Designing a Minibinder for the Small Subunit of Exodeoxyribonuclease 7

The binder covered a helical surface of the bacterial exodeoxyribonuclease 7 small subunit, where nonpolar side chains lay among glutamates and an arginine. The 72-residue starting design met this surface with two helices.

Target sequence: MKTEFLNGKEENMAKEKKIGLEELLKSEDPAKLMSGIKFENGMHLLEELVAQVEEGGLDLEKAMMSYERGIVVLDHLREVLSRAEQKLQVVQSDASGR

Starting binder sequence: SREARRALLEQLQRGQAIVAIEFLQASPDDPEVRAAVRRSAARFARFEAEEGGIDTEEARRFERQARSVLGQ

Folding the sequences together gives this model.
């Protein structure tokens, strides 16, 4: 019984990094903030940014901010994809080039 | 201006659609990636219909690519 309580509390900090839209919009260095963010969170942030610009109630200054943050998110997602493609190329070059 | 906002929106939606398709091609069985492509395709198609086709051929290529990978 007591062992179950101790085991259940220790690893809450092992979750993958996730951020929200307000954190992204407030950041002074959004490119650095995006480090470690995976596809799901990045795509969700981008969808939220698109929705804000699309609604039409956002003034131009806020629309520009949302656009700039969206570009940072897009650049990050392309980096994630590029790293996955490099891993595939390494695997492909292994078999016969000895 | 409204034209400036519209241009910003178009660039974001185009980028979103392209990235979603590229991820789907790399991870075609991932349900979250598949869902993101469906949402991106619907959003971009709506934008093109409302804005008069800024690049309708590009939007149609995106839709064809998405349908092909999604098995539709």
């Amino acid at each position: 019984m007591k062992t179950e309580f101790l085991n259940g509390k220790e690893e809450n900090m092992a979750k993958e990094k996730k951020i929200g839209l307000e954190e992204l919009l407030k950041s002074e260095d959004p490119a650095k903030l995006m480090s470690g963010i995976k596809f799901e969170n990045g795509m969700h942030l981008l969808e939220e940014l698109v929705a804000q610009v699309e609604e039409g109630g956002l003034d131009l200054e806020k629309a520009m901010m949302s656009y700039e943050r969206g570009i940072v998110v897009l650049d990050h997602l392309r980096e994630v994809l590029s790293r996955a493609e490099q891993k595939l190329q390494v695997v492909q070059s292994d078999a016969s080039g000895r | 201006s409204r034209e400036a906002r519209r241009a910003l929106l178009e660039q974001l939606q185009r980028g979103q659609a392209i990235v979603a398709i590229e991820f789907l091609q790399a991870s075609p069985d991932d349900p979250e990636v598949r869902a993101a492509v469906r949402r991106s395709a619907a959003r971009f198609a709506r934008f093109e219909a409302e804005e008069g086709g800024i690049d309708t051929e590009e939007a149609r290529r995106f839709e064809r690519q998405a349908r092909s990978v999604l098995g539709q």

All structures and effects on binding described here were computed, not measured. Each mutant was made from the best design so far, and edited positions always refer to the binder.

1. Changing Q to P at position 13 was predicted to be unfavorable to binding. Q13, in the binder's first helix, had rested against target V50, and the mutant could not be placed reliably on the target. Proline lacks a backbone amide hydrogen, so it probably disturbed the helix.

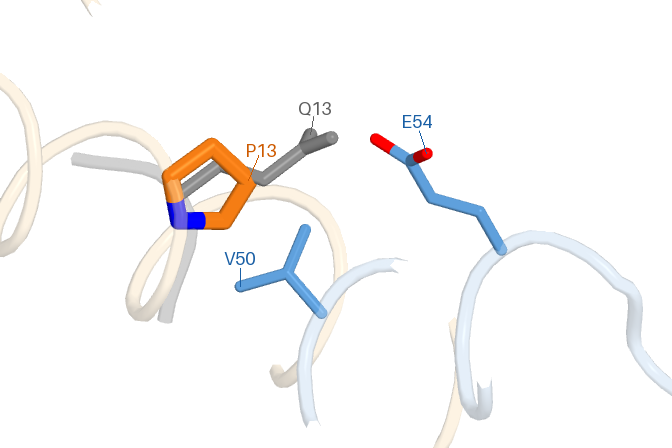
Q to P at position 13 is shown near target V50 and E54, with the old side chain gray, the new one orange and target residues blue. Here and below, any dashes link polar atoms that lie close in one sampled model; a bond that most other predictions lack is treated as absent in the text.

2. The binder bearing V to Y at position 19 was predicted to engage the target less tightly than the best design so far. V19, in the first helix, had nestled against target L74, L77 and R78. The mutant's placement was uncertain, but a tyrosine ring may have been too large for that space.

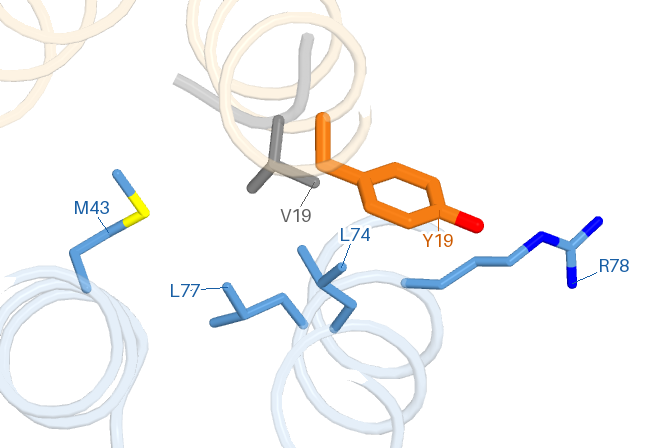
V to Y at position 19 is shown with target M43, L74, L77 and R78.

3. With Q to N at position 16, E to M at 32 and R to A at 43, the binder was expected to underperform the best design so far. Binder Q16 had touched target M43 and L46, binder E32 had sat near the like-charged target E40, and binder R43 had met target V50 and formed a salt bridge with E54. No dependable binding geometry emerged. Losing the bridge may have outweighed any relief of repulsion, but the edits were not separated.

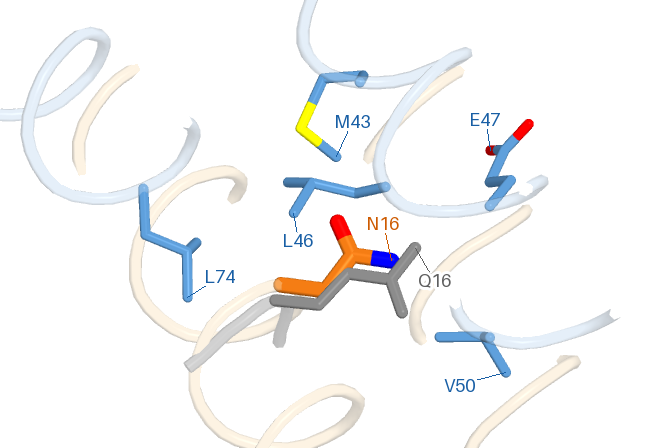
Q to N at position 16 is shown with target M43, L46, E47, V50 and L74.

4. The computed outcome for Q to N at position 13, Q to W at 16 and V to E at 19 was a large loss. These first-helix positions had faced a mostly nonpolar stretch of the target, including M43, L46, V50, L74 and L77. The mutant had no trustworthy placement. Crowding by tryptophan and burial of the glutamate's charge were both plausible causes.

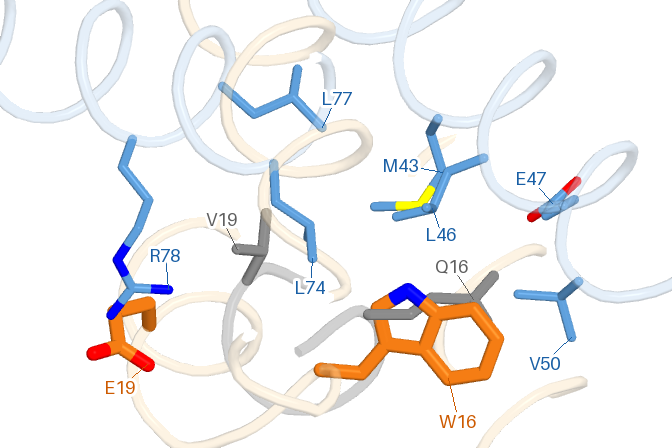
Q to W at position 16 and V to E at 19 are laid onto the earlier design's pose, near target M43, L46, V50, L74, L77 and R78.

5. Changing A to H at position 36 appeared unfavorable to binding in the model. Alanine, in the second helix, had touched target F39. Histidine kept that contact, reached target M43 and hydrogen-bonded to E47. However, binder R43 lost its hold on target V50 and E54, suggesting that the larger side chain shifted the helix at a net cost.

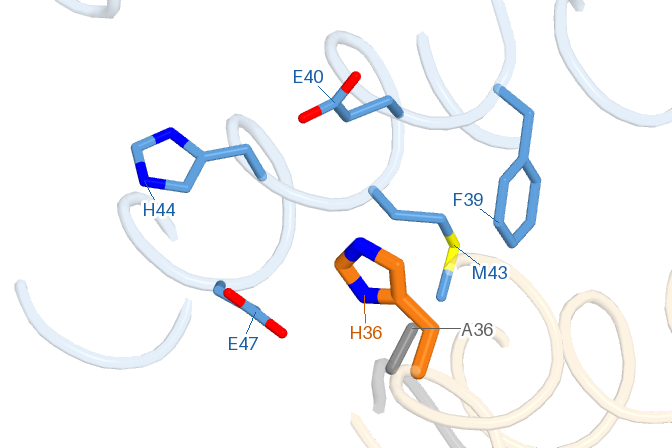
A to H at position 36 is shown with target F39, E40, M43, H44 and E47.

6. The binder bearing Q to L at position 11 and R to W at 43 was predicted to bind less tightly than the best design so far. Leucine replaced a hydrogen bond to target Y67 with nonpolar contact. Tryptophan lay against target V50 and E54 but could not form a salt bridge, and binder R46 paired with E54 instead. Either lost polar interaction could have contributed.

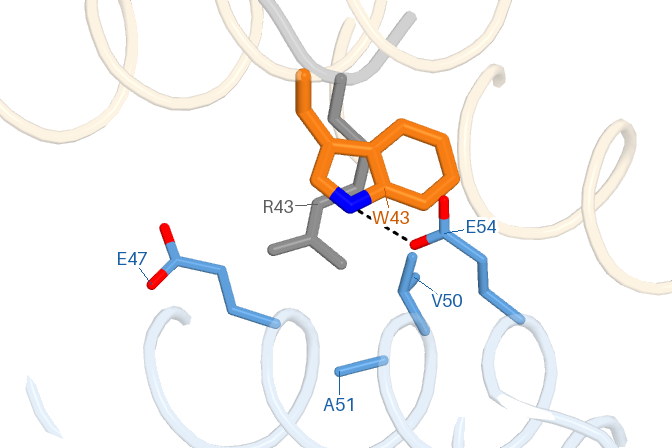
R to W at position 43 is shown with target E47, V50, A51 and E54.

7. With I to L at position 18 and F to N at 23, the binder was expected to underperform the best design so far. Binder I18 had only grazed target R78, whereas binder F23 had filled a hydrophobic patch formed by target F39, L77, V80 and L81. The mutant's position was unresolved. Exchanging that ring for a small polar amide seemed the likelier cause.

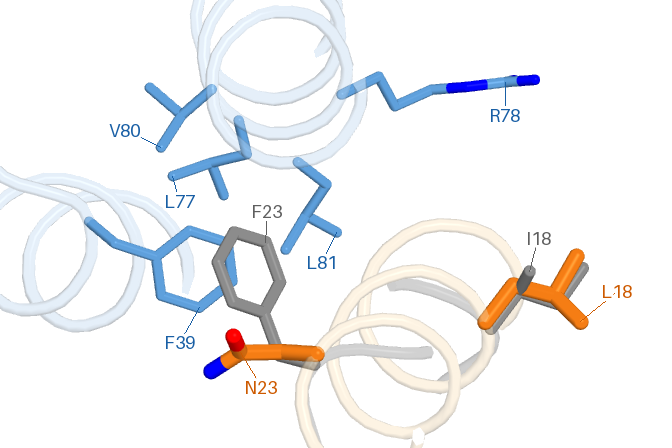
F to N at position 23 and I to L at 18 are shown with target F39, L77, R78, V80 and L81.

8. The predicted outcome for L to I at position 8 was a gain. Early in the first helix, leucine had contacted target A63, M64 and Y67. Isoleucine kept A63 and Y67 but exchanged M64 for V53. Branching closer to the backbone may have suited this nonpolar hollow. The edit was carried forward.

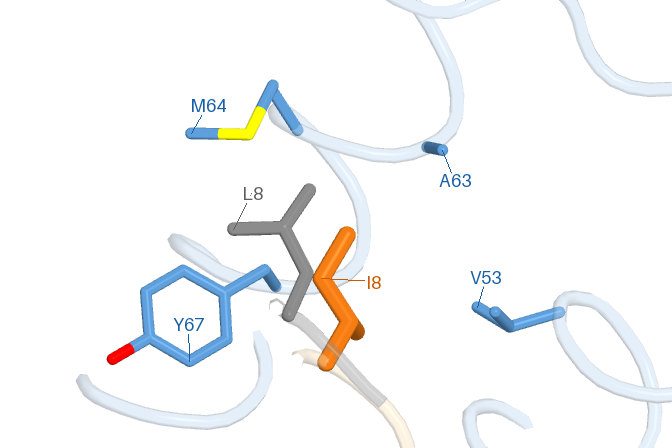
L to I at position 8 is shown with target V53, A63, M64 and Y67.

9. Changing L to W at position 24 was predicted to be strongly unfavorable to binding. Neither side chain at this first-helix position made lasting contact with the target, so the contacts did not explain the result. The bulky ring may have disrupted the binder's own packing.

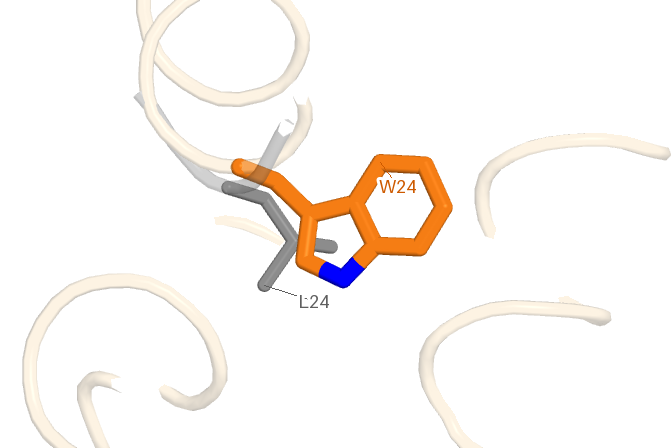
L to W at position 24 is shown, with no target residue close enough to draw.

10. The binder bearing A to V at position 4, S to F at 27 and E to V at 32 was predicted to engage the target more tightly than the best design so far. Binder V4 firmed up a marginal contact with target L60, and binder F27 reached target A84 from a loop position that had made no steady contact. Binder V32 lay against target F39 and E40, removing a negative charge beside the latter. Added nonpolar contact and reduced repulsion could both have helped. All three edits were kept.

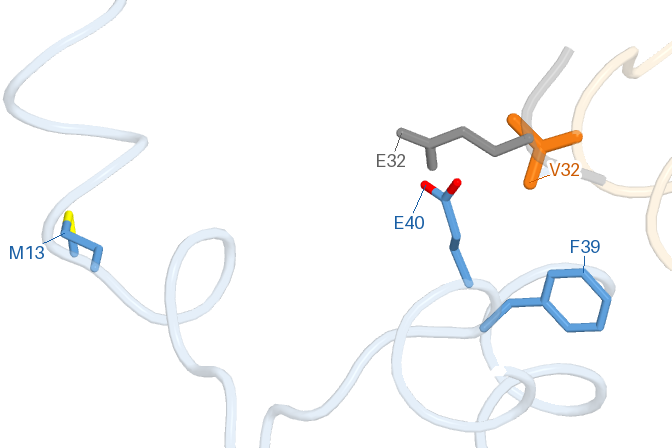
E to V at position 32 is shown with target M13, F39 and E40.

11. With E to Y at position 22, the binder was expected to fall far short of the best design so far. In that design, binder E22 only brushed target R78 and L81, although it had formed a salt bridge with R78 at the start. Tyrosine settled against L81, but binder R5 lost its hydrogen bond to the backbone of target E54, and binder V19 lost target L74. The ring may have displaced the first helix while removing a useful charge.

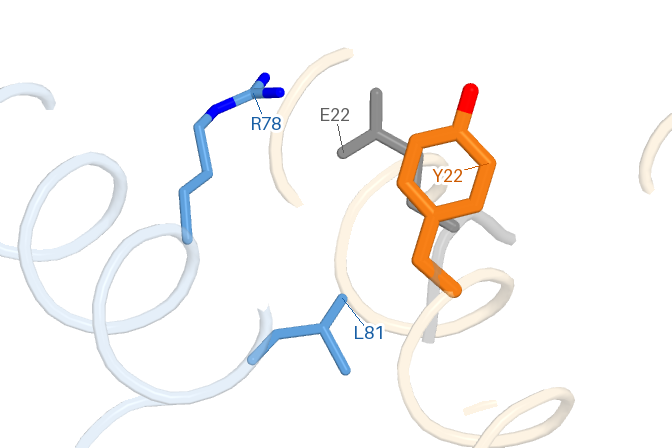
E to Y at position 22 is shown with target R78 and L81.

12. The computed outcome for Q to I at position 16 and A to L at 17 was a gain. Isoleucine gave up a hydrogen bond to the backbone of target M43 but retained contact with M43 and L46, whose nonpolar side chains plausibly suited it. Position 17 had no steady target contact before or after, though leucine could have stabilized the binder. Both edits were retained, their separate contributions unknown.

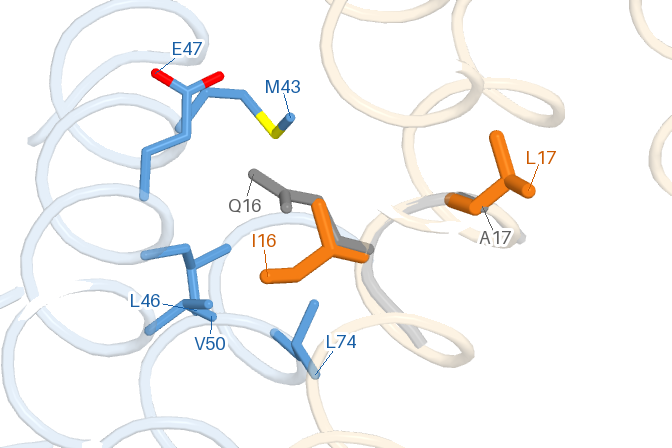
Q to I at position 16 and A to L at 17 are shown with target M43, L46, E47, V50 and L74.

13. Changing R to P at position 5 and Q to R at 11 seemed inconsequential for predicted binding. Proline lost the hydrogen bond to the backbone of target E54 and only skimmed V53, which binder I8 now contacted. Binder R11 lay against target Y67, as glutamine had. Proline is often tolerated near the start of a helix, which may have limited the cost. Neither edit was kept.

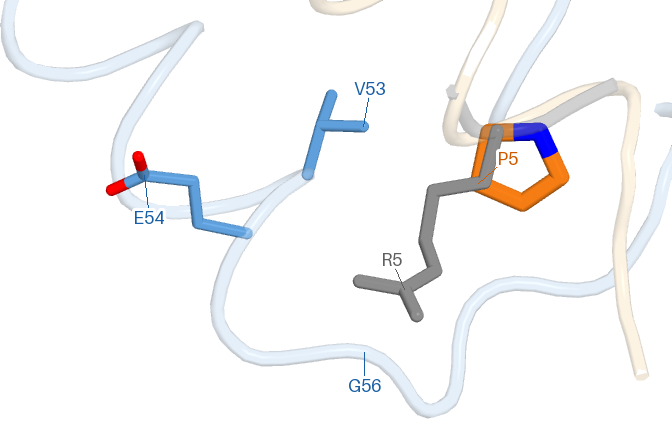
R to P at position 5 is shown with target V53, E54 and G56.

14. The binder bearing A to V at position 26 was predicted to bind about as tightly as the best design so far. At the end of the first helix, valine made firmer contact with target L81 and E85 than alanine had, but binder F27 lost target L88. The changes perhaps cancelled, and the edit was not adopted.

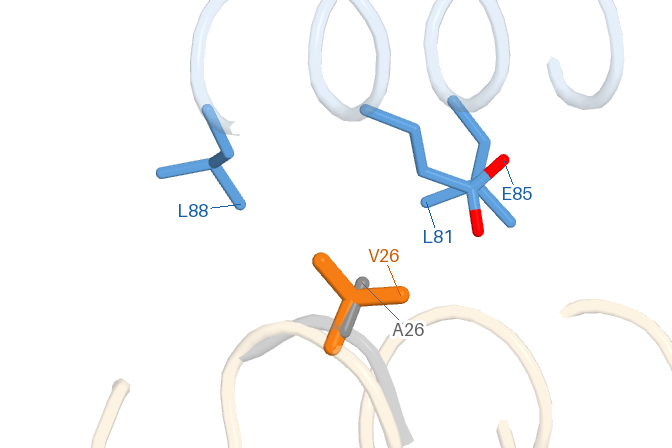
A to V at position 26 is shown with target L81, E85 and L88.

15. With Q to R at position 11, A to V at 26 and D to S at 30, the binder was expected to match the best design so far. Binder R11 added a hydrogen bond to target Y67, binder I8 gained target V53, and position 26 repeated the previous trade. Loop position 30 remained without a steady partner, while binder R5 lost its bond to target E54. Gains and losses apparently balanced, and these edits were left behind.

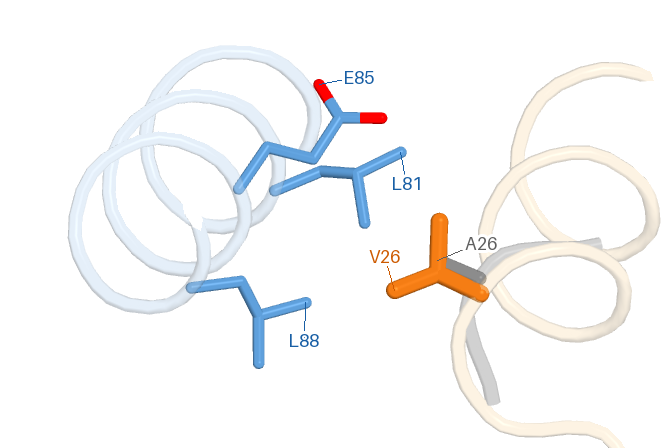
A to V at position 26 is shown in this mutant with target L81, E85 and L88.

16. The predicted outcome for R to Y at position 5, V to A at 19 and F to T at 23 was a loss. Binder Y5 traded target E54 for contact with A63 and hydrogen bonds to the backbone of L58 and L60. Binder A19 scarcely reached target L74, binder T23 kept target F39 and L81 but lost L77 and V80, and binder V32 lost target F39. New contacts, including some with target T3 and L6, evidently did not compensate for what was probably an underfilled hydrophobic patch.

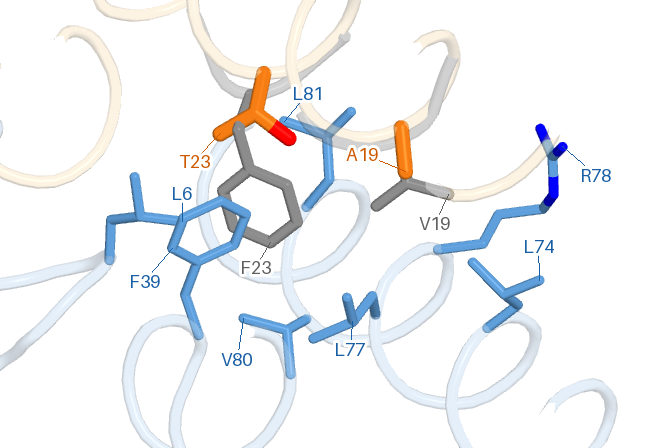
F to T at position 23 and V to A at 19 are shown with target L6, F39, L74, L77, R78, V80 and L81.

The best design overall was mutant 12, which carried V4, I8, I16, L17, F27 and V32. It was predicted to bind far better than the starting design, with a confidently modelled interface.

Final binder sequence: SREVRRAILEQLQRGILIVAIEFLQAFPDDPVVRAAVRRSAARFARFEAEEGGIDTEEARRFERQARSVLGQ

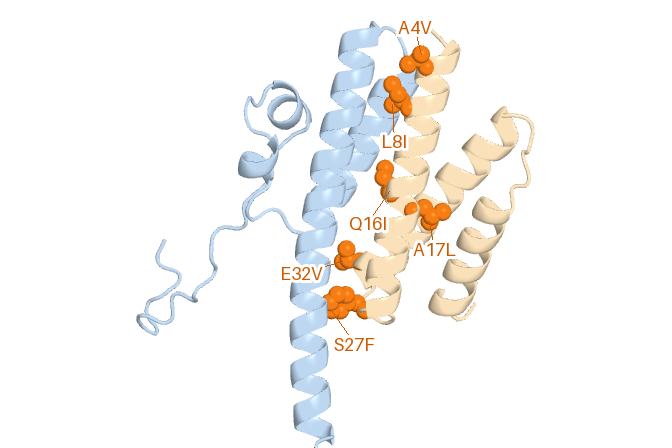
The final complex is shown with the target pale blue, the binder pale orange and side chains that differ from the start as orange spheres.

The predictions favored a nonpolar face along the binder's first helix: I8 against target A63 and Y67, L9 and L12 around target V50, I16 against target M43 and L46, V19 against target L74 and L77, and aromatic F23 in the patch around target F39. Binder F27 extended this face to target A84 and L88, while small, uncharged residues at 32, 33 and 36 covered target F39. Complementary charges bordered it, with binder E22, R39 and R43 pairing with target R78, E47 and E54, respectively. Support for positions 4, 16, 17, 23, 27, 32 and 43 came only from combined edits, and 9, 12, 33 and 39 were never varied. The predictions disfavored proline within the first helix at 13, larger ring-bearing side chains at 19, 22, 24 and 36, and mutants with small polar residues at 23 or without arginine at 43.